Side-chain requirements of a minibinder against Porphyromonas thioredoxin

A tryptophan, lying just ahead of the catalytic cysteine pair, is the most distinctive residue of the site studied here on thioredoxin from Porphyromonas. The binder is a helical protein of 88 residues. Every structure and effect described below is computed, and none rests on a binding measurement.

Target sequence: MAFEFTDANFDEHLKSGKAMVVDLWAQWCGPCRMVSPMIDEFAKQYDAEQVLIGKMDVDANTEIPTRYGVISIPTILFIKDGEVVERKVGAQPKDKLKEAIDALISK

Starting binder sequence: NKRIKKKMLLEFAKKLEEEDGEKIREKDEEAYEKFMEALRELREADVSDIERIKRIFKRLRDVYRRAGMDNLSNLEADAKYLIKRFKQ

Here is the predicted structure of the unmutated complex.
């Protein structure tokens, strides 16, 4: 349900200026497993035309995590008009993530 | 590239110090001394010396455990992420 961001497809969406929520994660990352279901739920709740909510597996993708200086996972990037407007590092409460998503799309 | 990896390592050491340093100090002063020494060694480490970096991360894990830090799993995930990136 959540979109799968990859090194190959990321820039296409970035250039569109669309609001993007990018959960950077890995299978072996315990704290990531707490965030991942929330991202799937939000992807169902929000219109993909309004905000593209997805995940990027950092084991399979290295370019984008490097570009954005990611040194810790989970990290969630909130992007609008090609710019990171917020980043959340570490596991986050669901209501904090929702607040960030709502703020992202209100612009 | 070594320059990018070194920047990642330095930023990681800074993150740990800023987020967790005072908490560790408040809980266990000896653990804090070991924490700061491990960070110093991490900042000085050659990013290609994977085994030394692993040993430093192990010492950080021991510090967090001794201090009773509740974010040990986050430290472990971050350490594993960085090691995987440095091997590439």
């Amino acid at each position: 349900m959540a979109f799968e961001f990859t090194d190959a497809n990321f820039d296409e969406h970035l250039k569109s200026g669309k609001a993007m929520v990018v959960d950077l994660w890995a299978q072996w990352c315990g704290p990531c497993r707490m965030v991942s279901p929330m991202i799937d739920e939000f992807a169902k709740q929000y219109d993909a035309e309004q905000v593209l909510i997805g995940k990027m597996d950092v084991d399979a993708n290295t370019e984008i995590p490097t570009r954005y200086g990611v040194i810790s996972i989970p990290t969630i990037l909130f992007i609008k008009d090609g710019e990171v407007v917020e980043r959340k590092v570490g596991a986050q409460p669901k209501d904090k993530l929702k607040e960030a998503i709502d703020a992202l799309i209100s612009k | 590239n070594k320059r990018i990896k070194k920047k990642m390592l330095l930023e990681f050491a800074k993150k740990l110090e800023e987020e967790d340093g005072e908490k560790i100090r408040e809980k266990d002063e000896e653990a804090y001394e070991k924490f700061m020494e491990a960070l110093r060694e991490l900042r000085e480490a050659d990013v290609s010396d994977i085994e030394r970096i692993k040993r430093i991360f192990k010492r950080l894990r021991d510090v967090y455990r001794r201090a009773g830090m509740d974010n040990l799993s986050n430290l472990e995930a971050d350490a594993k992420y960085l090691i995987k990136r440095f091997k590439q």

The site consists largely of target loops, which carry W28 and C29, V58 and D59, and the stretch from V70 to P74. Target residues P31, T62, P65 and T66 lie in neighbouring helices.

In the starting model, the binder's first helix places I4 against target T66, M8 against target I71, and K15 against target I71 and S72. The fourth helix supplies the remaining contacts, from binder N74 beside target P31 to binder R85, which hydrogen-bonds to target T66. Each mutant carries one binder edit, made on the best design so far and compared with it.

(1) Y81Q is predicted to be a large loss for binding. The tyrosine, in the binder's fourth helix, rests against target V58, V70, I71 and I73 and hydrogen-bonds to the backbone of V70. Glutamine can also form hydrogen bonds, but it lacks a broad ring to cover these nonpolar side chains. The mutant has no reliable placement on the target, and Y81 stays.

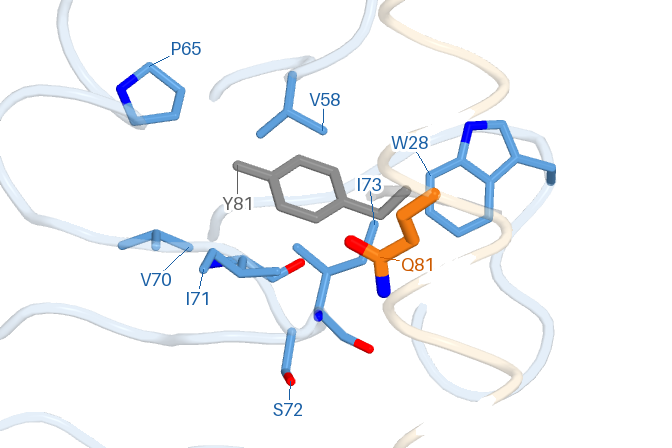
Y81Q is shown near target V58, V70, I71 and I73, with the old side chain in gray, the new one in orange and target residues in blue. Throughout, dashed lines are the polar contacts of just the one model drawn; the text follows the consensus of the predictions, so the two can differ.

(2) As a variant of the best design so far, K15E is a weaker binder in the prediction. The first-helix lysine lies against target I71 and S72, whereas the shorter, oppositely charged glutamate only grazes I71. Binder E11 picks up contact with target I71, and binder Y81 trades target V70 for W28. Either the reach or the charge of lysine may matter, and it is retained.

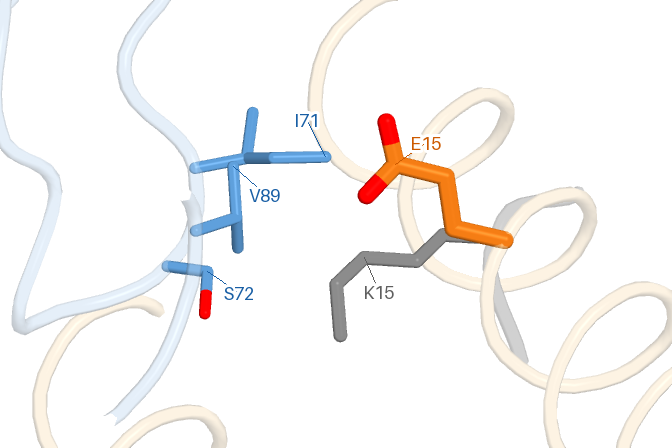
K15E is shown with target I71, S72 and V89.

(3) Predicted binding strength for the Y81L mutant seems far lower than for the best design so far. Leucine is hydrophobic, like target V58, V70, I71 and I73, but it is shorter than tyrosine and cannot hydrogen-bond to the V70 backbone. No dependable binding arrangement emerges, which suggests that hydrophobicity alone is insufficient here. The edit is dropped.

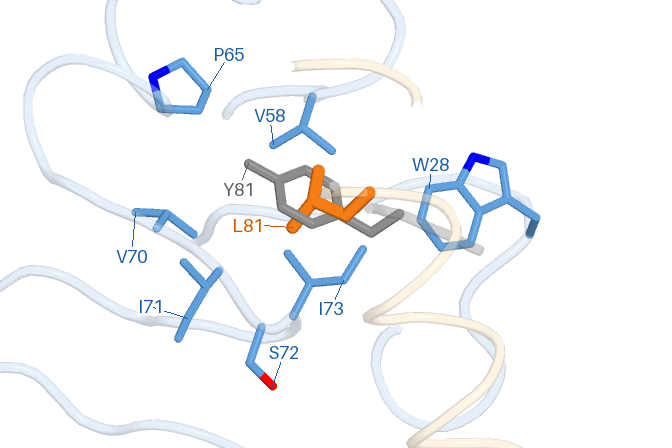
Y81L is shown among target V58, V70, I71 and I73.

(4) N74L is a large computed loss for binding. The asparagine, in the binder's fourth helix, touches target P31. Leucine is similar in size and might seem a natural partner for a proline ring, yet the mutant cannot be positioned with confidence. The polar amide may contribute something that this contact does not reveal, and asparagine remains.

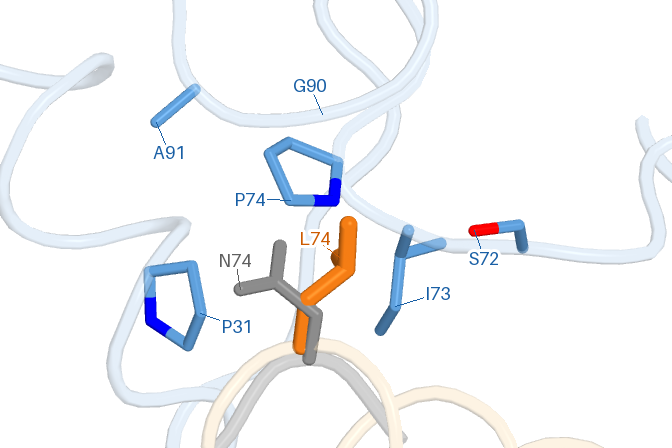
N74L is shown near target P31, I73 and P74.

(5) Y81T is expected to make a much weaker binder than the best design so far. Threonine keeps a hydroxyl, but holds it close to the binder's helix, probably too far away to replace tyrosine's bond to the target V70 backbone. It also offers little surface to target V58, I71 and I73. The modelled complex is uncertain, and the edit is discarded.

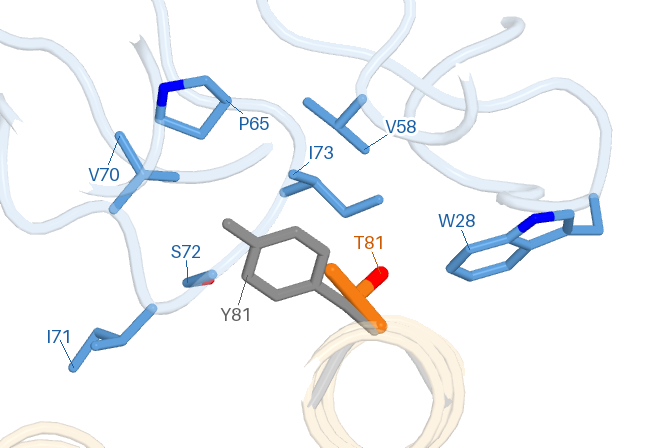
Y81T, laid onto the earlier design's pose, is shown with target V58, V70, I71 and I73.

(6) Modelled binding for the K84V mutant appears far weaker than for the best design so far. The fourth-helix lysine lies against target W28, while valine makes only glancing contact with W28 and the acidic D59. Lysine plausibly suits this spot because its long hydrocarbon stem can cover the indole ring while its positive tip complements the aspartate. Valine is short, uncharged and less favourable in a helix, and K84 is kept.

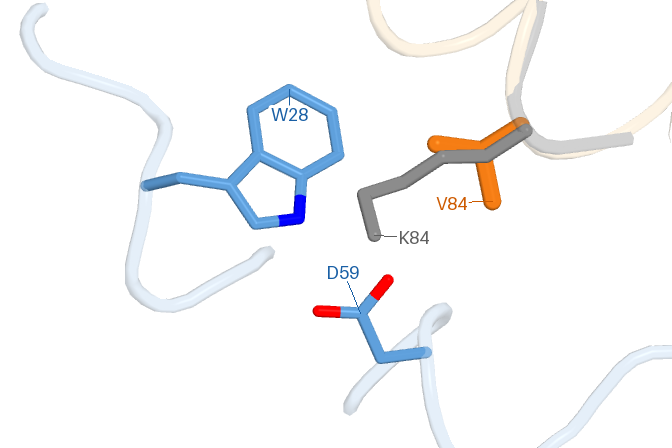
K84V is shown beside target W28 and D59.

(7) L82W is a predicted loss for binding. Leucine, in the binder's fourth helix, contacts target I71. Tryptophan preserves that contact and adds a hydrogen bond to the I71 backbone, but binder I4 loses its hold on target T66. The bulky ring may disturb the seating of the first helix enough to outweigh the new bond. Leucine stays.

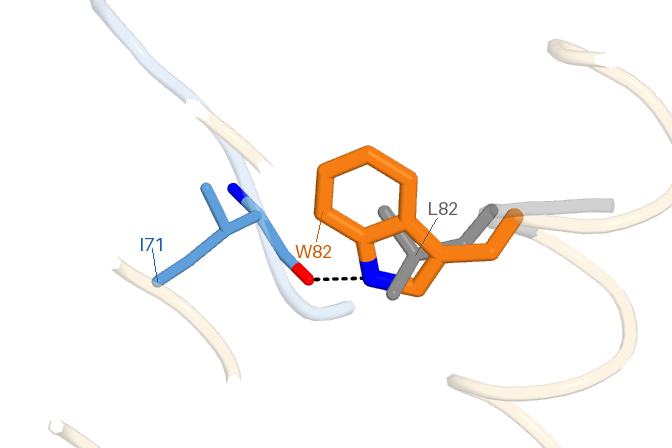
L82W is shown next to target I71.

(8) Relative to the best design so far, D78L is modelled as a much weaker binder. This fourth-helix aspartate sits against target S72 and hydrogen-bonds both to that serine and to the backbone of target I73. A leucine side chain can accept neither bond and would probably leave those polar groups covered but unpaired. The mutant finds no convincing position on the target and is set aside.

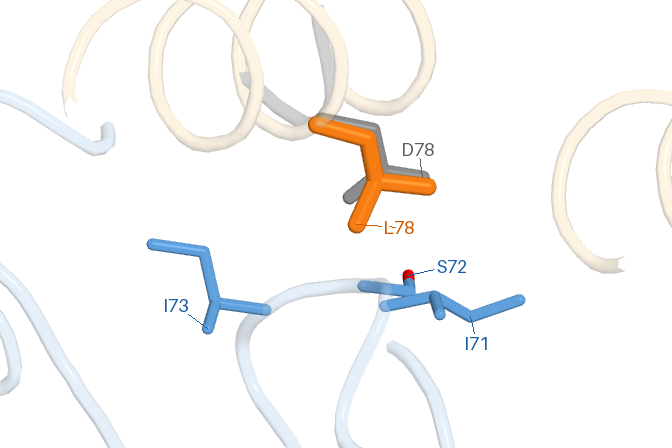
D78L, laid onto the earlier design's pose, is shown with target I71, S72 and I73.

(9) Computed binding strength for the S73L mutant seems higher than for the best design so far. Serine and leucine alike only brush target P31 from the binder's fourth helix, while binder Y81 gains contact with target W28 and loses its packing against V70. These contacts do not clearly explain the improvement, although leucine's greater preference for helices could help. S73L is carried forward.

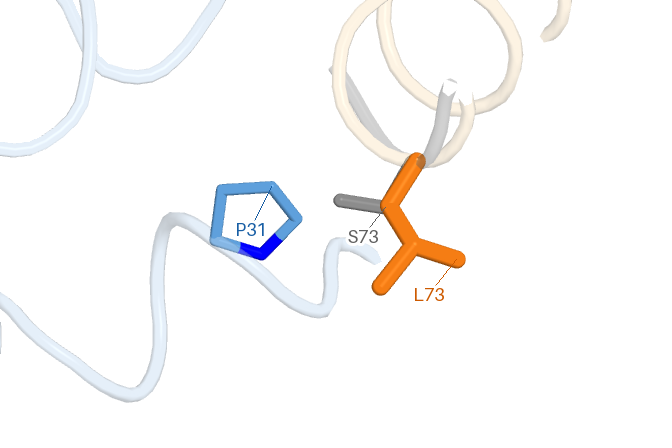
S73L is shown near target P31.

(10) L82F is predicted to be a large loss for binding. In the S73L background, binder L82 scarcely reaches target I71, and phenylalanine makes fuller contact with it. Binder Y81 shifts from target W28 back to V70, and binder R85 gains a hydrogen bond to the target T62 backbone. The added contacts do not account for the decline, but both aromatic replacements fare worse than leucine, suggesting a poor fit for rings here. L82 is retained.

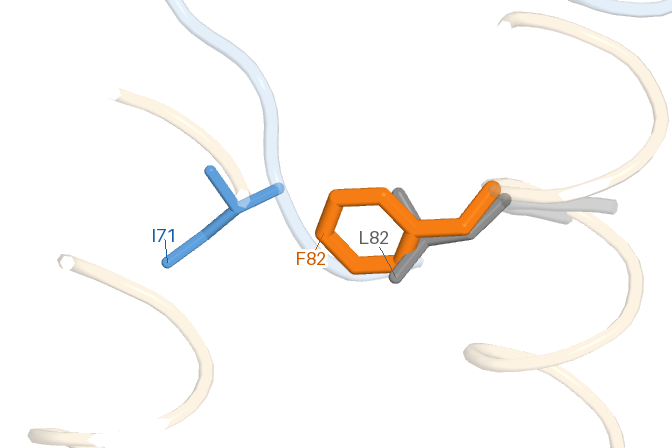
L82F is shown next to target I71.

(11) As a variant of the best design so far, Y81F is expected to bind far more weakly. Tyrosine here contacts target W28, V58, I71 and I73 and still hydrogen-bonds to the V70 backbone. Phenylalanine removes only the hydroxyl, yet that is enough to leave the binder's placement uncertain. Together with the glutamine, leucine and threonine mutants, this implies a need for a hydroxyl held at the end of a ring. Tyrosine stays.

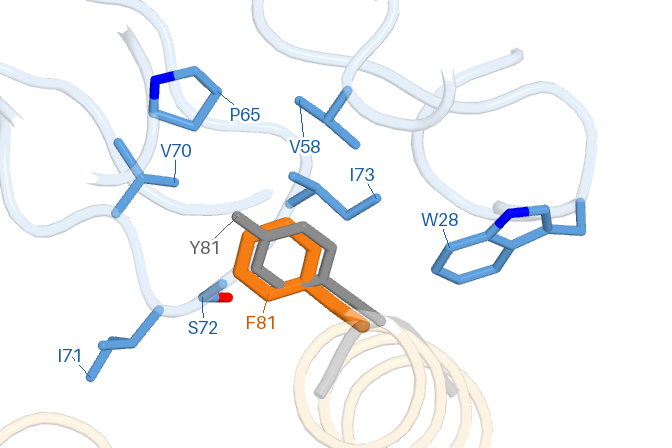
Y81F is shown among target W28, V58, V70, I71 and I73.

(12) Predicted binding for the F12Y mutant appears stronger than for the best design so far. Phenylalanine, in the binder's first helix, makes only marginal contact with target I71, whereas tyrosine settles against it. Binder Y81 also regains its packing against target V70. The added hydroxyl has no identified hydrogen-bond partner on the target, so the benefit may come from a closer fit around I71. The best design so far becomes S73L+F12Y.

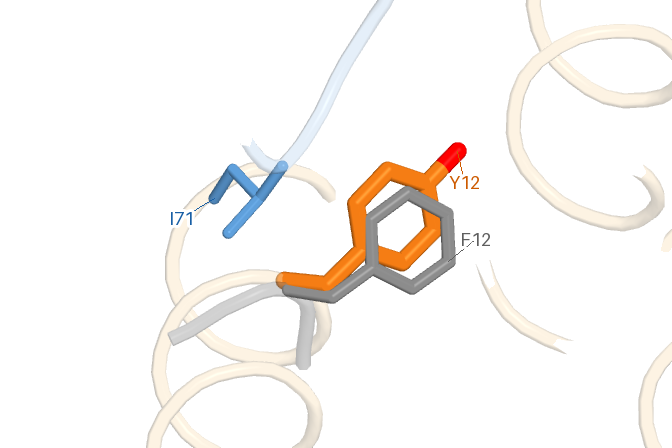
F12Y is shown beside target I71.

(13) D78L, now made on S73L+F12Y, is again a large computed loss for binding. The aspartate still hydrogen-bonds to target S72 and the I73 backbone, and with leucine in its place no reliable complex is obtained. The improvements elsewhere apparently cannot compensate for removing this polar anchor, and D78 is kept.

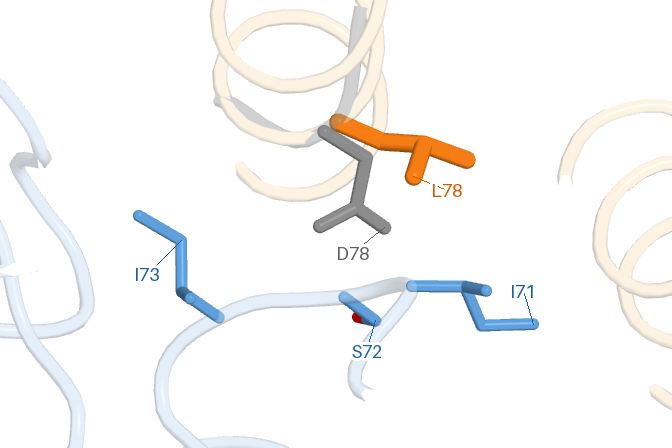
D78L in this later background, laid onto the earlier design's pose, is shown with target I71, S72 and I73.

(14) Compared with the best design so far, N74Q is a stronger binder in the prediction. Glutamine preserves asparagine's contact with target P31 and adds a hydrogen bond to the target I73 backbone, probably because the extra methylene brings the amide within reach. Binder A77 also comes to rest on P31, although binder R85 loses contact with target T62. The edit is carried forward, giving S73L+F12Y+N74Q.

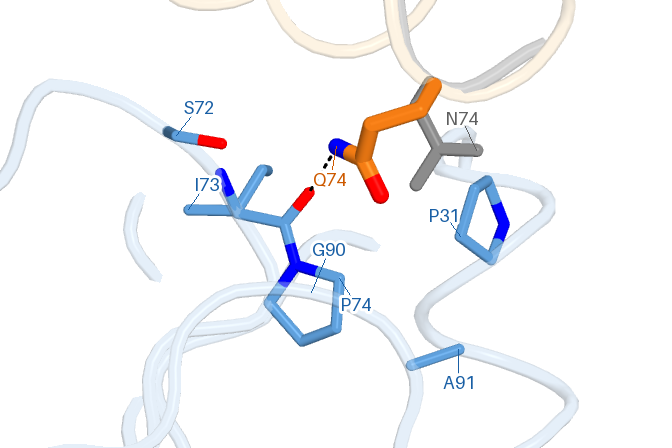
N74Q is shown with target P31, S72, I73 and P74.

(15) Modelled binding strength for the Q74R mutant seems far lower than for the best design so far. Arginine keeps neither glutamine's contact with target P31 nor its bond to the target I73 backbone, and finds no lasting partner of its own. Binder A77 also leaves P31, and binder D78 loses its bond to the I73 backbone. A long, charged side chain appears to unsettle the neighbouring interactions, and glutamine stays.

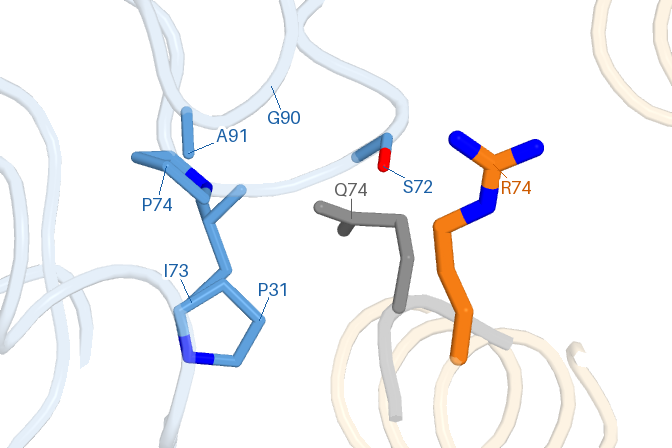
Q74R is shown with target P31, S72, I73 and P74.

(16) Q74M is a large predicted loss for binding. Methionine spreads across target P31, P74 and G90, but gives up glutamine's hydrogen bond to the target I73 backbone. Binder R85 regains target T62, while binder A77 loses target P31. With leucine and arginine also faring badly, this position seems to prefer a neutral amide, even over wider nonpolar contact. The edit is dropped.

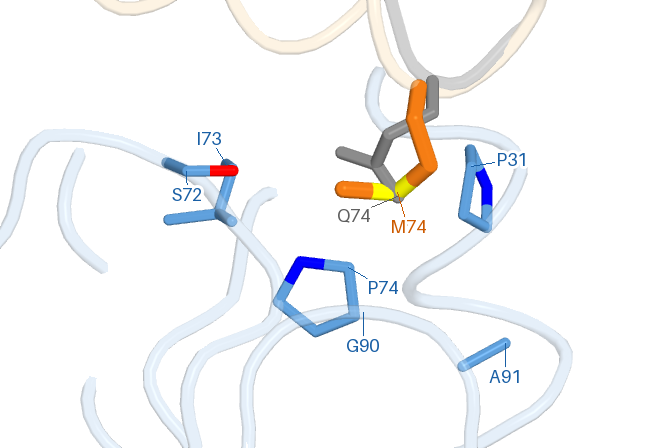
Q74M is shown near target P31, I73, P74 and G90.

(17) R85L is expected to be a weaker binder than the best design so far. The fourth-helix arginine hydrogen-bonds to target T66, and leucine replaces this bond with packing against target T62 and T66. Binder M8, A77 and Y81 gain contacts with target G69, C29 and P65, respectively, but A77 loses target P31 and binder K84 loses target W28. The new packing apparently does not repay these losses, and R85 is retained.

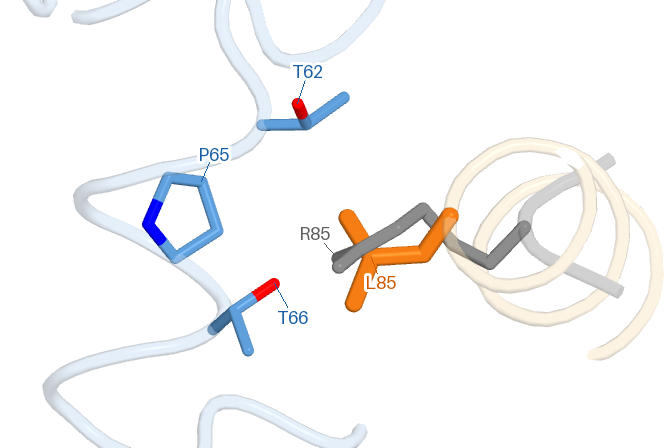
R85L is shown with target T62, P65 and T66.

The best design overall is S73L+F12Y+N74Q. It is predicted to bind far better than the starting design, and its interface is modelled with confidence.

Final binder sequence: NKRIKKKMLLEYAKKLEEEDGEKIREKDEEAYEKFMEALRELREADVSDIERIKRIFKRLRDVYRRAGMDNLLQLEADAKYLIKRFKQ

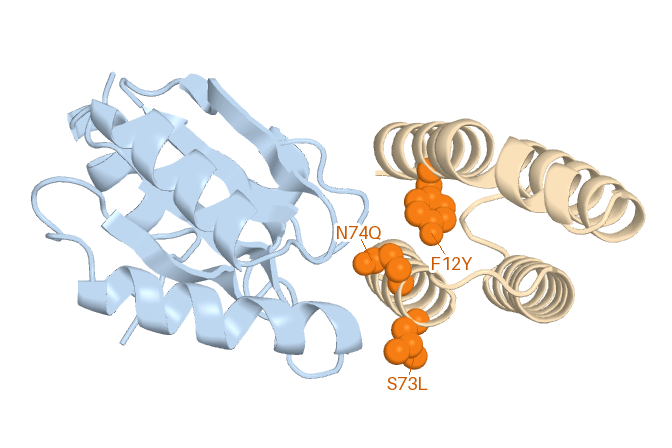
The whole final complex is shown with the target in pale blue, the binder in pale orange and the side chains that differ from the start as orange spheres.

The predictions favour a binder that combines packing with well-placed hydrogen bonds along the target's V70 to I73 loop. The fourth helix carries most of this interface. Binder position 81 calls for tyrosine, whose ring covers target V58, V70, I71 and I73 while its hydroxyl appears to secure the V70 backbone. Aspartate at binder position 78 pairs with target S72 and the I73 backbone, and glutamine at binder position 74 reaches the same backbone while touching target P31.

Around this centre, the predictions favour long basic side chains at binder positions 84 and 85. In the final model, K84 lies on target W28 and forms a salt bridge with target D59, and R85 hydrogen-bonds to target T66. Target I71 is best served by binder Y12 and L82, alongside the untested M8. Lysine is preferred to glutamate at binder position 15, and leucine to serine at binder position 73, where the benefit may be indirect.

The predictions argue against removing the hydroxyl of binder Y81, placing aromatic rings at binder position 82 or arginine at 74, and substituting nonpolar side chains at binder positions 74, 78, 84 and 85. On this target, additional contact alone is a poor guide to computed binding, especially when it comes at the cost of a hydrogen bond.